The target was the bacterial nitrogenase-stabilizing/protective protein NifW.

Target sequence: MTDDEFDLDLSELSSAEDFLDYFAIAYEPAVVQVNRLHILQRFHDYLEQVDEMPDSTQARWALHADLLKAAYQDFLASNAATEKVFRVFRMNEPRSVAVPLSDLTKQVPHAPPV

Starting nanobody sequence: QVQLQESGGGLVQAGGSLRLSCAASGRVPPFQKMGWYRQAPGKEREFVATIRFLGRTNYADSVKGRFTISRDNAKNTVYLQMNSLKPEDTAVYYCAAYAFVPDPNTGGGIETVYWGQGTQVTVSS

Folding the sequences together gives this model.
């Protein structure tokens, strides 16, 4: 899949469910129904904090999947008062070296002089 | 581990219709693209149609207006409605599905293409 095809797919996704399905992230429908816009806003916020997007489409896909999973998981604690059963698809583990979200958000934009 | 199974092939008279189906089973990832390819006797495998996750389609010129591809993501199934069939449509039709899957060795996604076994379509004159 080329970068153009991936970008076109991204531009066509609209609902939180479409994004979660596209990136192979298992989710509880009730959590998503209550938090749709918040999950998408959190995902967008995480993407904006990425300093340097990876070059390959495969790495870009994996980064998006990781950040969307993190965004979804943020709302499990705030809205998961009763249900604990959580199904994880094998496709939701996109790489062995996860980039912790704190590492992505810690980068302060310093322009080194040279 | 992913298996694609085609169905719906057979013998039909020219001008007739067939509907092919291809269902994925096993530990099925979301497919960013699914499609149909065909191979006639003595010819190379050729592109027929593709459909992306949200429904954007692409067709070979030779089938535009006669064939319609569709997919049902909940069933992990792709369909090919073939109308106004011609003898030159005679071929083995193969289902293909494309996905990124995690690569435990590199920590990124890897592109993988899955192929079905094929189903014979024969159009008699």

All structures and effects on binding were computed, and none was measured experimentally.

## Trial 1: G26Q, F100A, P102Y

With G26Q, F100A and P102Y, the binder was predicted to bind far less tightly than the starting design, which remained the lead. In CDR3, Phe100 had rested against target Met1, Thr57, Gln58 and Trp61, whereas binder Gly26 and Pro102 had no stable contacts. The variant could not be placed reliably. Loss of the large hydrophobic side chain was a plausible cause, although it was not isolated.

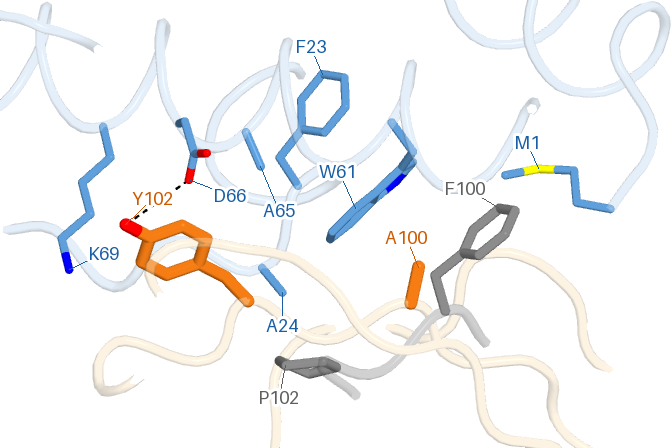
F100A and P102Y near target Met1, Phe23 and Trp61, with old side chains gray, new ones orange and target residues blue. The close-ups each come from a single predicted structure, whose polar contacts are dashed; the text goes by what most predictions agree on, which may be fewer bonds.

## Trial 2: F100M

For F100M, predicted binding improved greatly, and the variant became the current lead. Met100 kept the contacts with target Gln58 and Trp61 but not those with Met1 and Thr57. The binder also shifted, bringing its Pro102 against target Trp61. A flexible hydrophobic chain may have let CDR3 settle better than a rigid ring did.

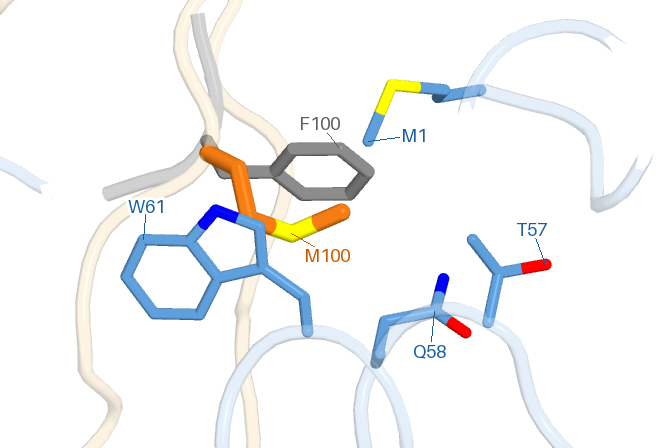
F100M beside target Met1, Thr57, Gln58 and Trp61.

## Trial 3: P104Y

P104Y yielded a binder predicted to be about equivalent to the current lead and was not kept. Although the pose moved, neither proline nor tyrosine at this CDR3 position engaged the target consistently.

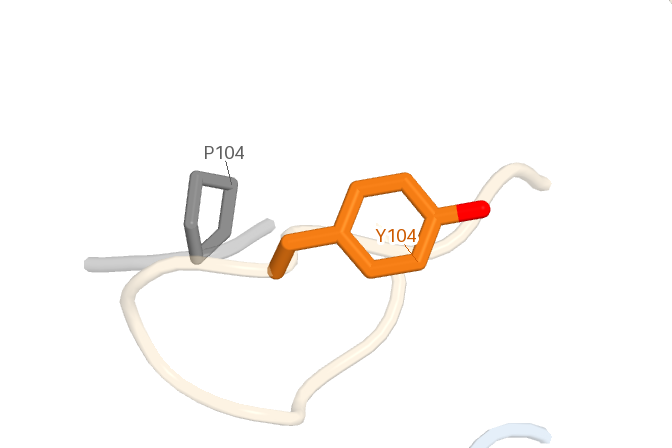
P104Y, with no target residue near enough to be drawn.

## Trial 4: P30D, K33G, P102E

The predicted affinity conferred by P30D, K33G and P102E trailed that of the current lead. In CDR1, Asp30 gave up proline's contact with target Ala24 and only grazed Asp21, while binder Gly33 lost lysine's marginal contact with target Glu5. Binder Glu102 retained little of the packing against target Trp61. In the altered pose, binder Arg52 also lost its salt bridge to target Glu5. All three swaps made the binder more negative, which probably suited this acidic surface poorly.

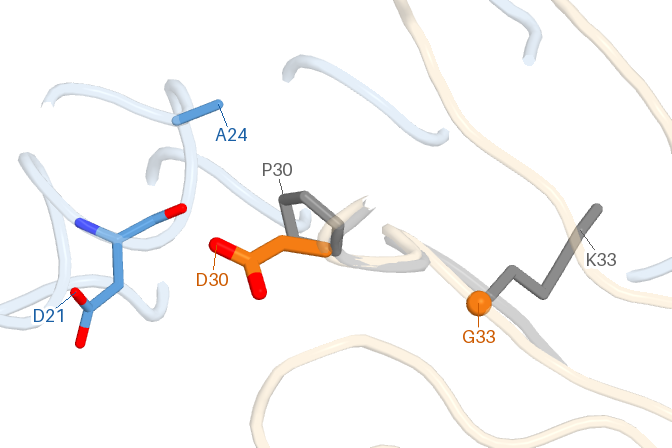
P30D and K33G near target Asp21 and Ala24, with the old binder overlaid on the new pose.

## Trial 5: P104Y, G109A, V113T

Grafting P104Y, G109A and V113T onto the current lead improved its modelled grip, and all three CDR3 swaps were carried forward. Gly109 had only skimmed the target, whereas Ala109 lay against target Trp61 and hydrogen-bonded through its backbone to Gln58. As the binder repositioned, its Tyr104 reached target Lys69 and its Val101 met target Ala24. Position 113 made no lasting contact before or after. Because P104Y alone had been neutral, Ala109 was a plausible contributor, but the swaps may have acted together.

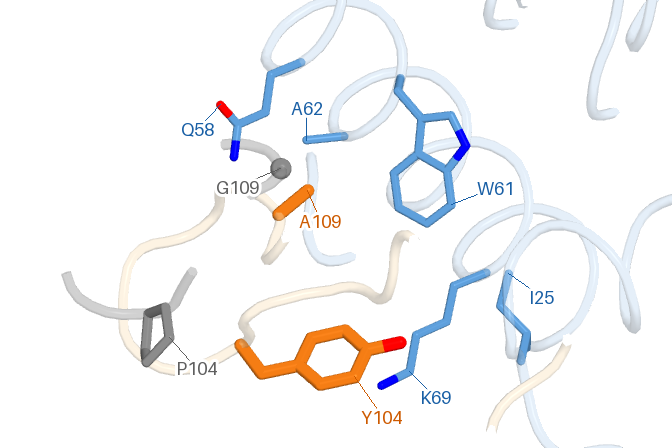
G109A and P104Y with target Gln58, Trp61, Ala62 and Lys69.

## Trial 6: F53L, P102E

Carrying F53L and P102E, the binder was predicted to hold the target more loosely than the current lead. In CDR2, Phe53 had spanned target Leu13, Asp21 and Tyr22, but the smaller leucine reached only Tyr22. Binder Glu102 traded packing against target Trp61 for a salt bridge to Lys69, which also placed it near the like-charged Asp66. Binder Val101 and Tyr104 lost their contacts. Repulsion and lost packing may have outweighed the new bridge and some added packing by binder Arg52 and Ala109.

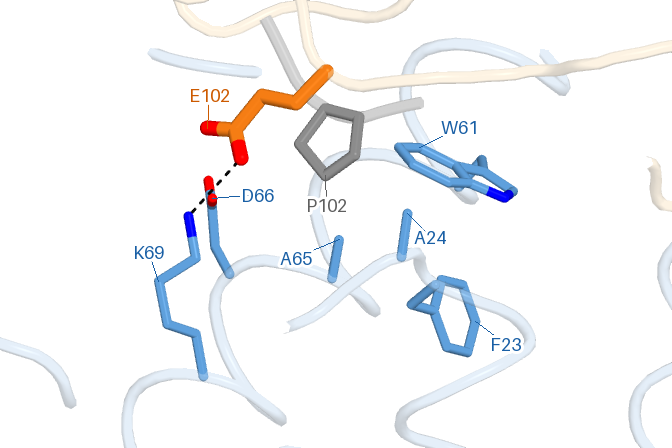
P102E near target Trp61, Asp66 and Lys69.

## Trial 7: R52D, L54I

With R52D and L54I, computed binding was far weaker than that of the current lead, and no reliable pose emerged. In CDR2, Arg52 had formed salt bridges with target Glu5 and Asp9, while Leu54 had covered target Glu12, Leu13 and Asp18. Placing a carboxylate opposite two others was the likelier problem, although an effect of the β-branched isoleucine could not be excluded.

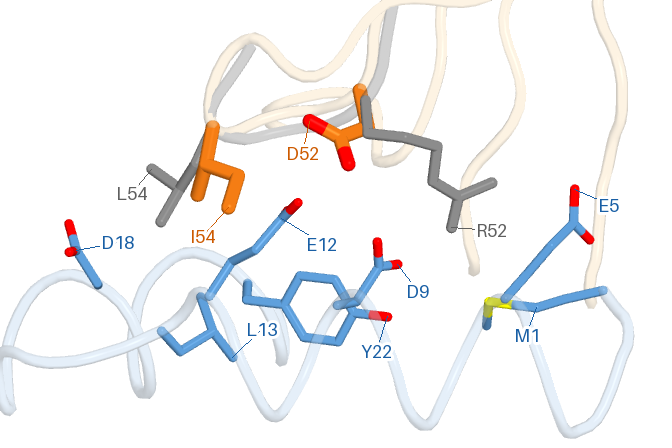
R52D and L54I overlaid on the earlier pose, near target Glu5, Asp9, Glu12, Leu13 and Asp18.

## Trial 8: R52N

For R52N alone, predicted binding weakened relative to the current lead. Asparagine hydrogen-bonded to target Asp9 and Glu12 in place of arginine's salt bridges to Glu5 and Asp9. A short, neutral amide apparently could not substitute for a long, positive side chain at this acidic helix.

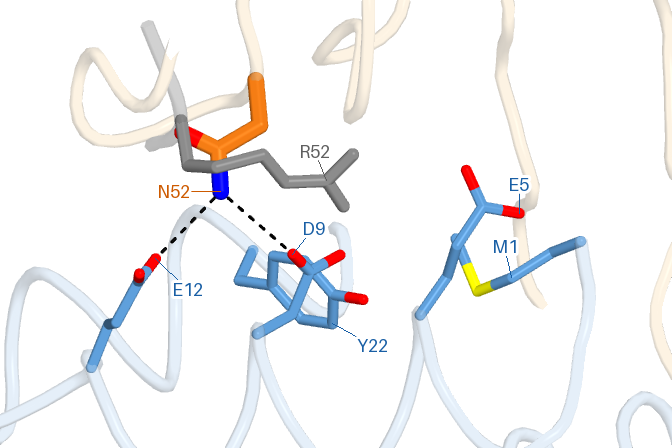
R52N facing target Glu5, Asp9 and Glu12.

## Trial 9: Q32N, Y104R, E111K

Q32N, Y104R and E111K, applied to the current lead, yielded a far looser predicted binder whose placement was uncertain. Binder Gln32 had touched target Tyr22 and hydrogen-bonded to its backbone. Binder Glu111 had bonded to the backbone of target Met1, and Tyr104 had leaned on target Lys69. Shortening residue 32 or reversing the charge at 111 may have broken those bonds, but the effects could not be separated.

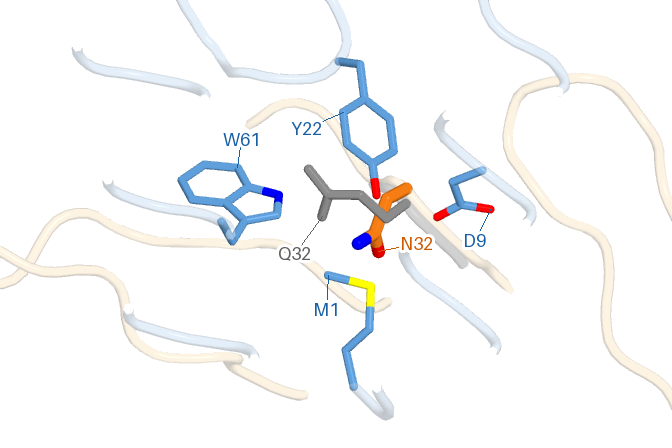
Q32N overlaid on the earlier pose, near target Met1 and Tyr22.

## Trial 10: A109T

The computed affinity with A109T fell below that of the current lead. Threonine touched target Trp61 and Ala62 but lacked the backbone hydrogen bond to Gln58. Binder Glu111 bonded to that glutamine instead, while Val101 left target Ala24. The bulkier, branched side chain may have disturbed the close seating of CDR3.

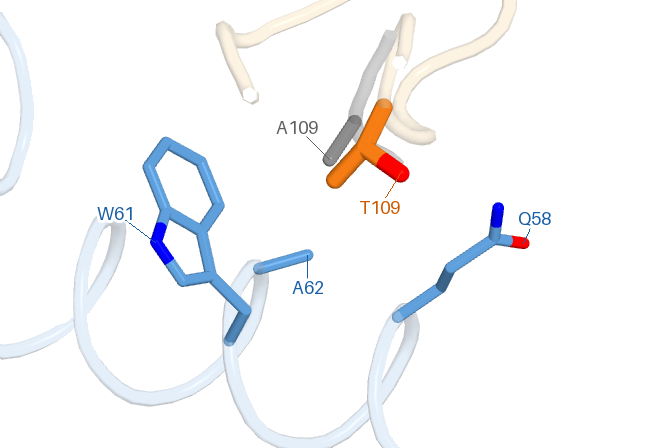
A109T beside target Gln58, Trp61 and Ala62.

## Trial 11: Y104L, G108L

Adding Y104L and G108L to the current lead greatly loosened its predicted grip. Tyr104 had contacted target Lys69 and Gly108 had brushed target Ala62, but neither leucine found a stable partner. Binder Phe53 also lost target Leu13, and Val101 lost target Ala24. Replacing glycine may have distorted the loop, though the contacts alone did not explain so large a drop.

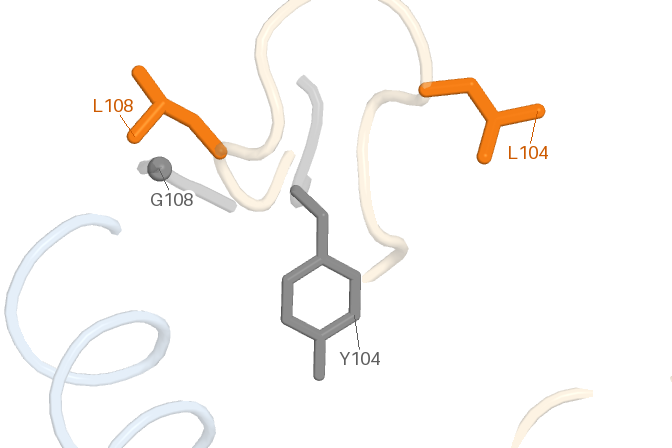
Y104L and G108L, with the old binder overlaid on the new pose and no target residue close enough to show.

## Trial 12: R52K, G107Y

Bearing R52K and G107Y, the binder was expected to bind more loosely than the current lead. Lys52 kept the salt bridge to target Asp9 but not that to Glu5, perhaps because an amine spans two acids less readily than arginine's guanidinium group. In CDR3, Gly107 had lightly touched target Ala62 and Asp66; after a change in pose, tyrosine merely grazed target Leu101. Either swap could have contributed.

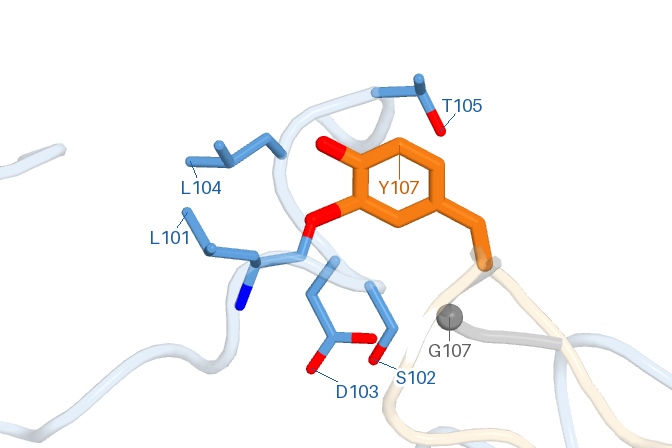
G107Y near the target segment from Leu101 to Thr105.

## Trial 13: Y98I

With Y98I, the modelled binder bound less tightly than the current lead. Tyr98 in CDR3 had rested against target Met1, whereas isoleucine made no persistent contact. Binder Gln32 and Glu111 gained packing with that methionine, but Val101 and Tyr104 lost their contacts and Ala109 lost its bond to target Gln58. The aromatic ring may therefore have helped position the whole loop.

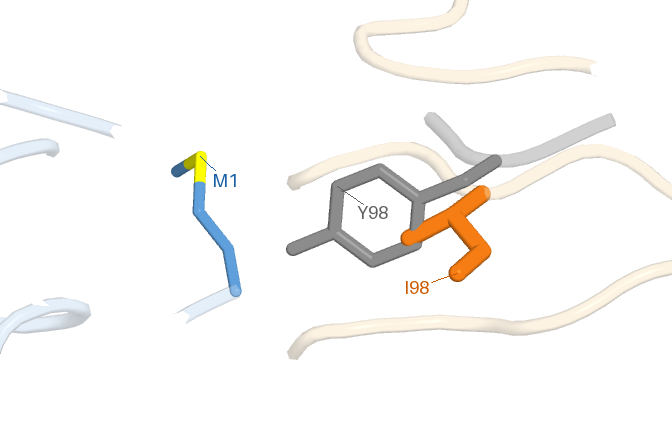
Y98I beside target Met1.

## Trial 14: L54K, R56T

For L54K with R56T, predicted binding improved, and the variant became the current lead. Lys54 preserved leucine's packing against target Glu12, Leu13 and Asp18 and added a salt bridge to Asp18, as suits a hydrocarbon chain with a charged tip. Also in CDR2, Thr56 still touched target Leu8 but replaced arginine's salt bridges to Asp9 and Glu12 with a hydrogen bond to Glu12. The positive charge may have been better placed at 54, although neither swap was tried alone.

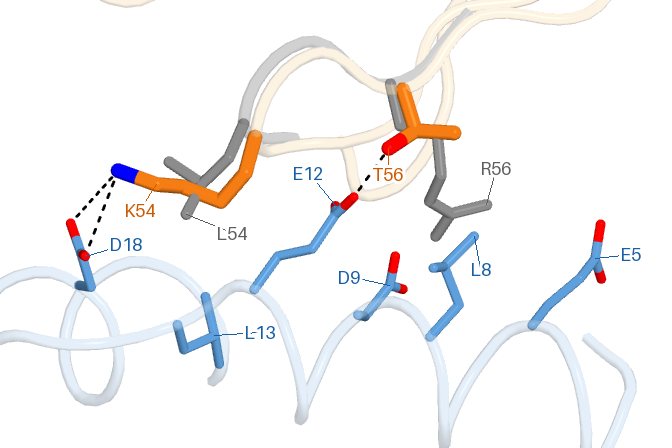
L54K and R56T with target Leu8, Asp9, Glu12, Leu13 and Asp18.

## Trial 15: P30T, P102R

P30T and P102R yielded a binder computed to be roughly equal to the current lead and were not retained. Pro30 had contacted target Asp21 and Ala24; threonine instead bonded to the Asp21 backbone and touched Tyr22. Binder Arg102 kept target Trp61, exchanged Phe23 for Ala62 and formed a salt bridge with Asp66. These gains may have been offset as binder Thr56 and Tyr104 parted from target Leu8 and Lys69, respectively.

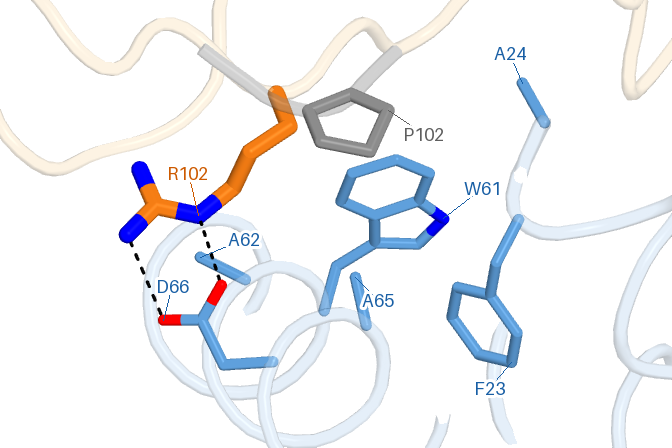
P102R near target Phe23, Trp61, Ala62 and Asp66.

## Trial 16: Q32W, K54R, M100W

The predicted affinity conferred by Q32W, K54R and M100W fell far short of the current lead's. Trp32 lay against target Met1 and Tyr22 but lost the hydrogen bond to the Tyr22 backbone. Binder Arg54 kept lysine's contacts and added a bond to the backbone of target Glu12. Binder Trp100 touched target Met1, Gln58 and Trp61, as methionine did in the current lead. Elsewhere, binder Tyr98 lost its packing and hydrogen bond with target Met1, and Thr56 left target Leu8. The two large rings may have crowded the region around target Met1, but no single swap could be blamed.

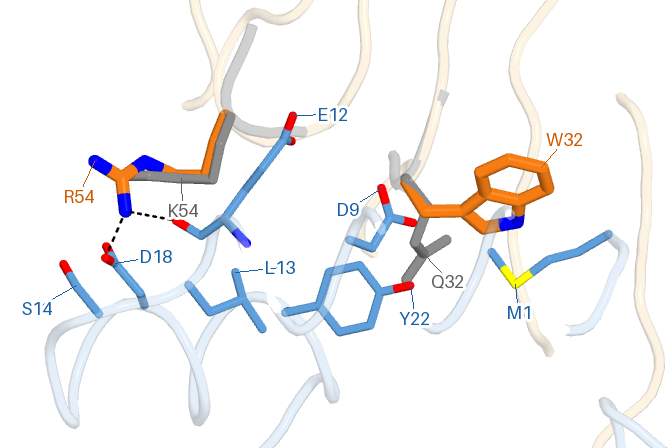
K54R and Q32W with target Met1, Glu12, Asp18 and Tyr22.

## Final design

The best design was that of trial 14, which carried L54K, R56T, F100M, P104Y, G109A and V113T and was predicted to bind far better than the start.

Final sequence: QVQLQESGGGLVQAGGSLRLSCAASGRVPPFQKMGWYRQAPGKEREFVATIRFKGTTNYADSVKGRFTISRDNAKNTVYLQMNSLKPEDTAVYYCAAYAMVPDYNTGGAIETTYWGQGTQVTVSS

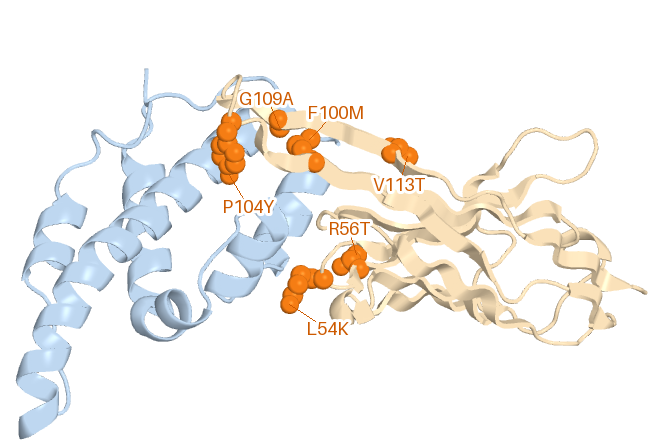
The final complex, with the target pale blue, the binder pale orange and side chains that differ from the start as orange spheres.

## What the predictions favored

Against the target's acidic helical surface, the predictions favored well-placed positive charge: binder Arg52 opposite target Glu5 and Asp9, Lys33 opposite target Glu5, and Lys54, accompanied by Thr56, opposite target Asp18. Beside these, the binder's aromatic Phe53 covered target Leu13, Asp21 and Tyr22.

Around target Trp61, they favored modestly sized nonpolar binder residues, namely flexible Met100, Pro102 and small Ala109. Binder Pro30 and Val101 extended the packing to target Ala24, and Tyr104 to target Lys69. Polar binder side chains secured the target backbone, with Gln32 bonding to target Tyr22, and Tyr98 and Glu111 to target Met1.

Single swaps argued against asparagine at binder position 52, isoleucine at 98, phenylalanine at 100 and threonine at 109. Combined swaps suggested, less directly, avoiding acidic residues at 30, 52 and 102, tryptophan at 32 and 100, alanine at 100, leucine at 108 and lysine at 111.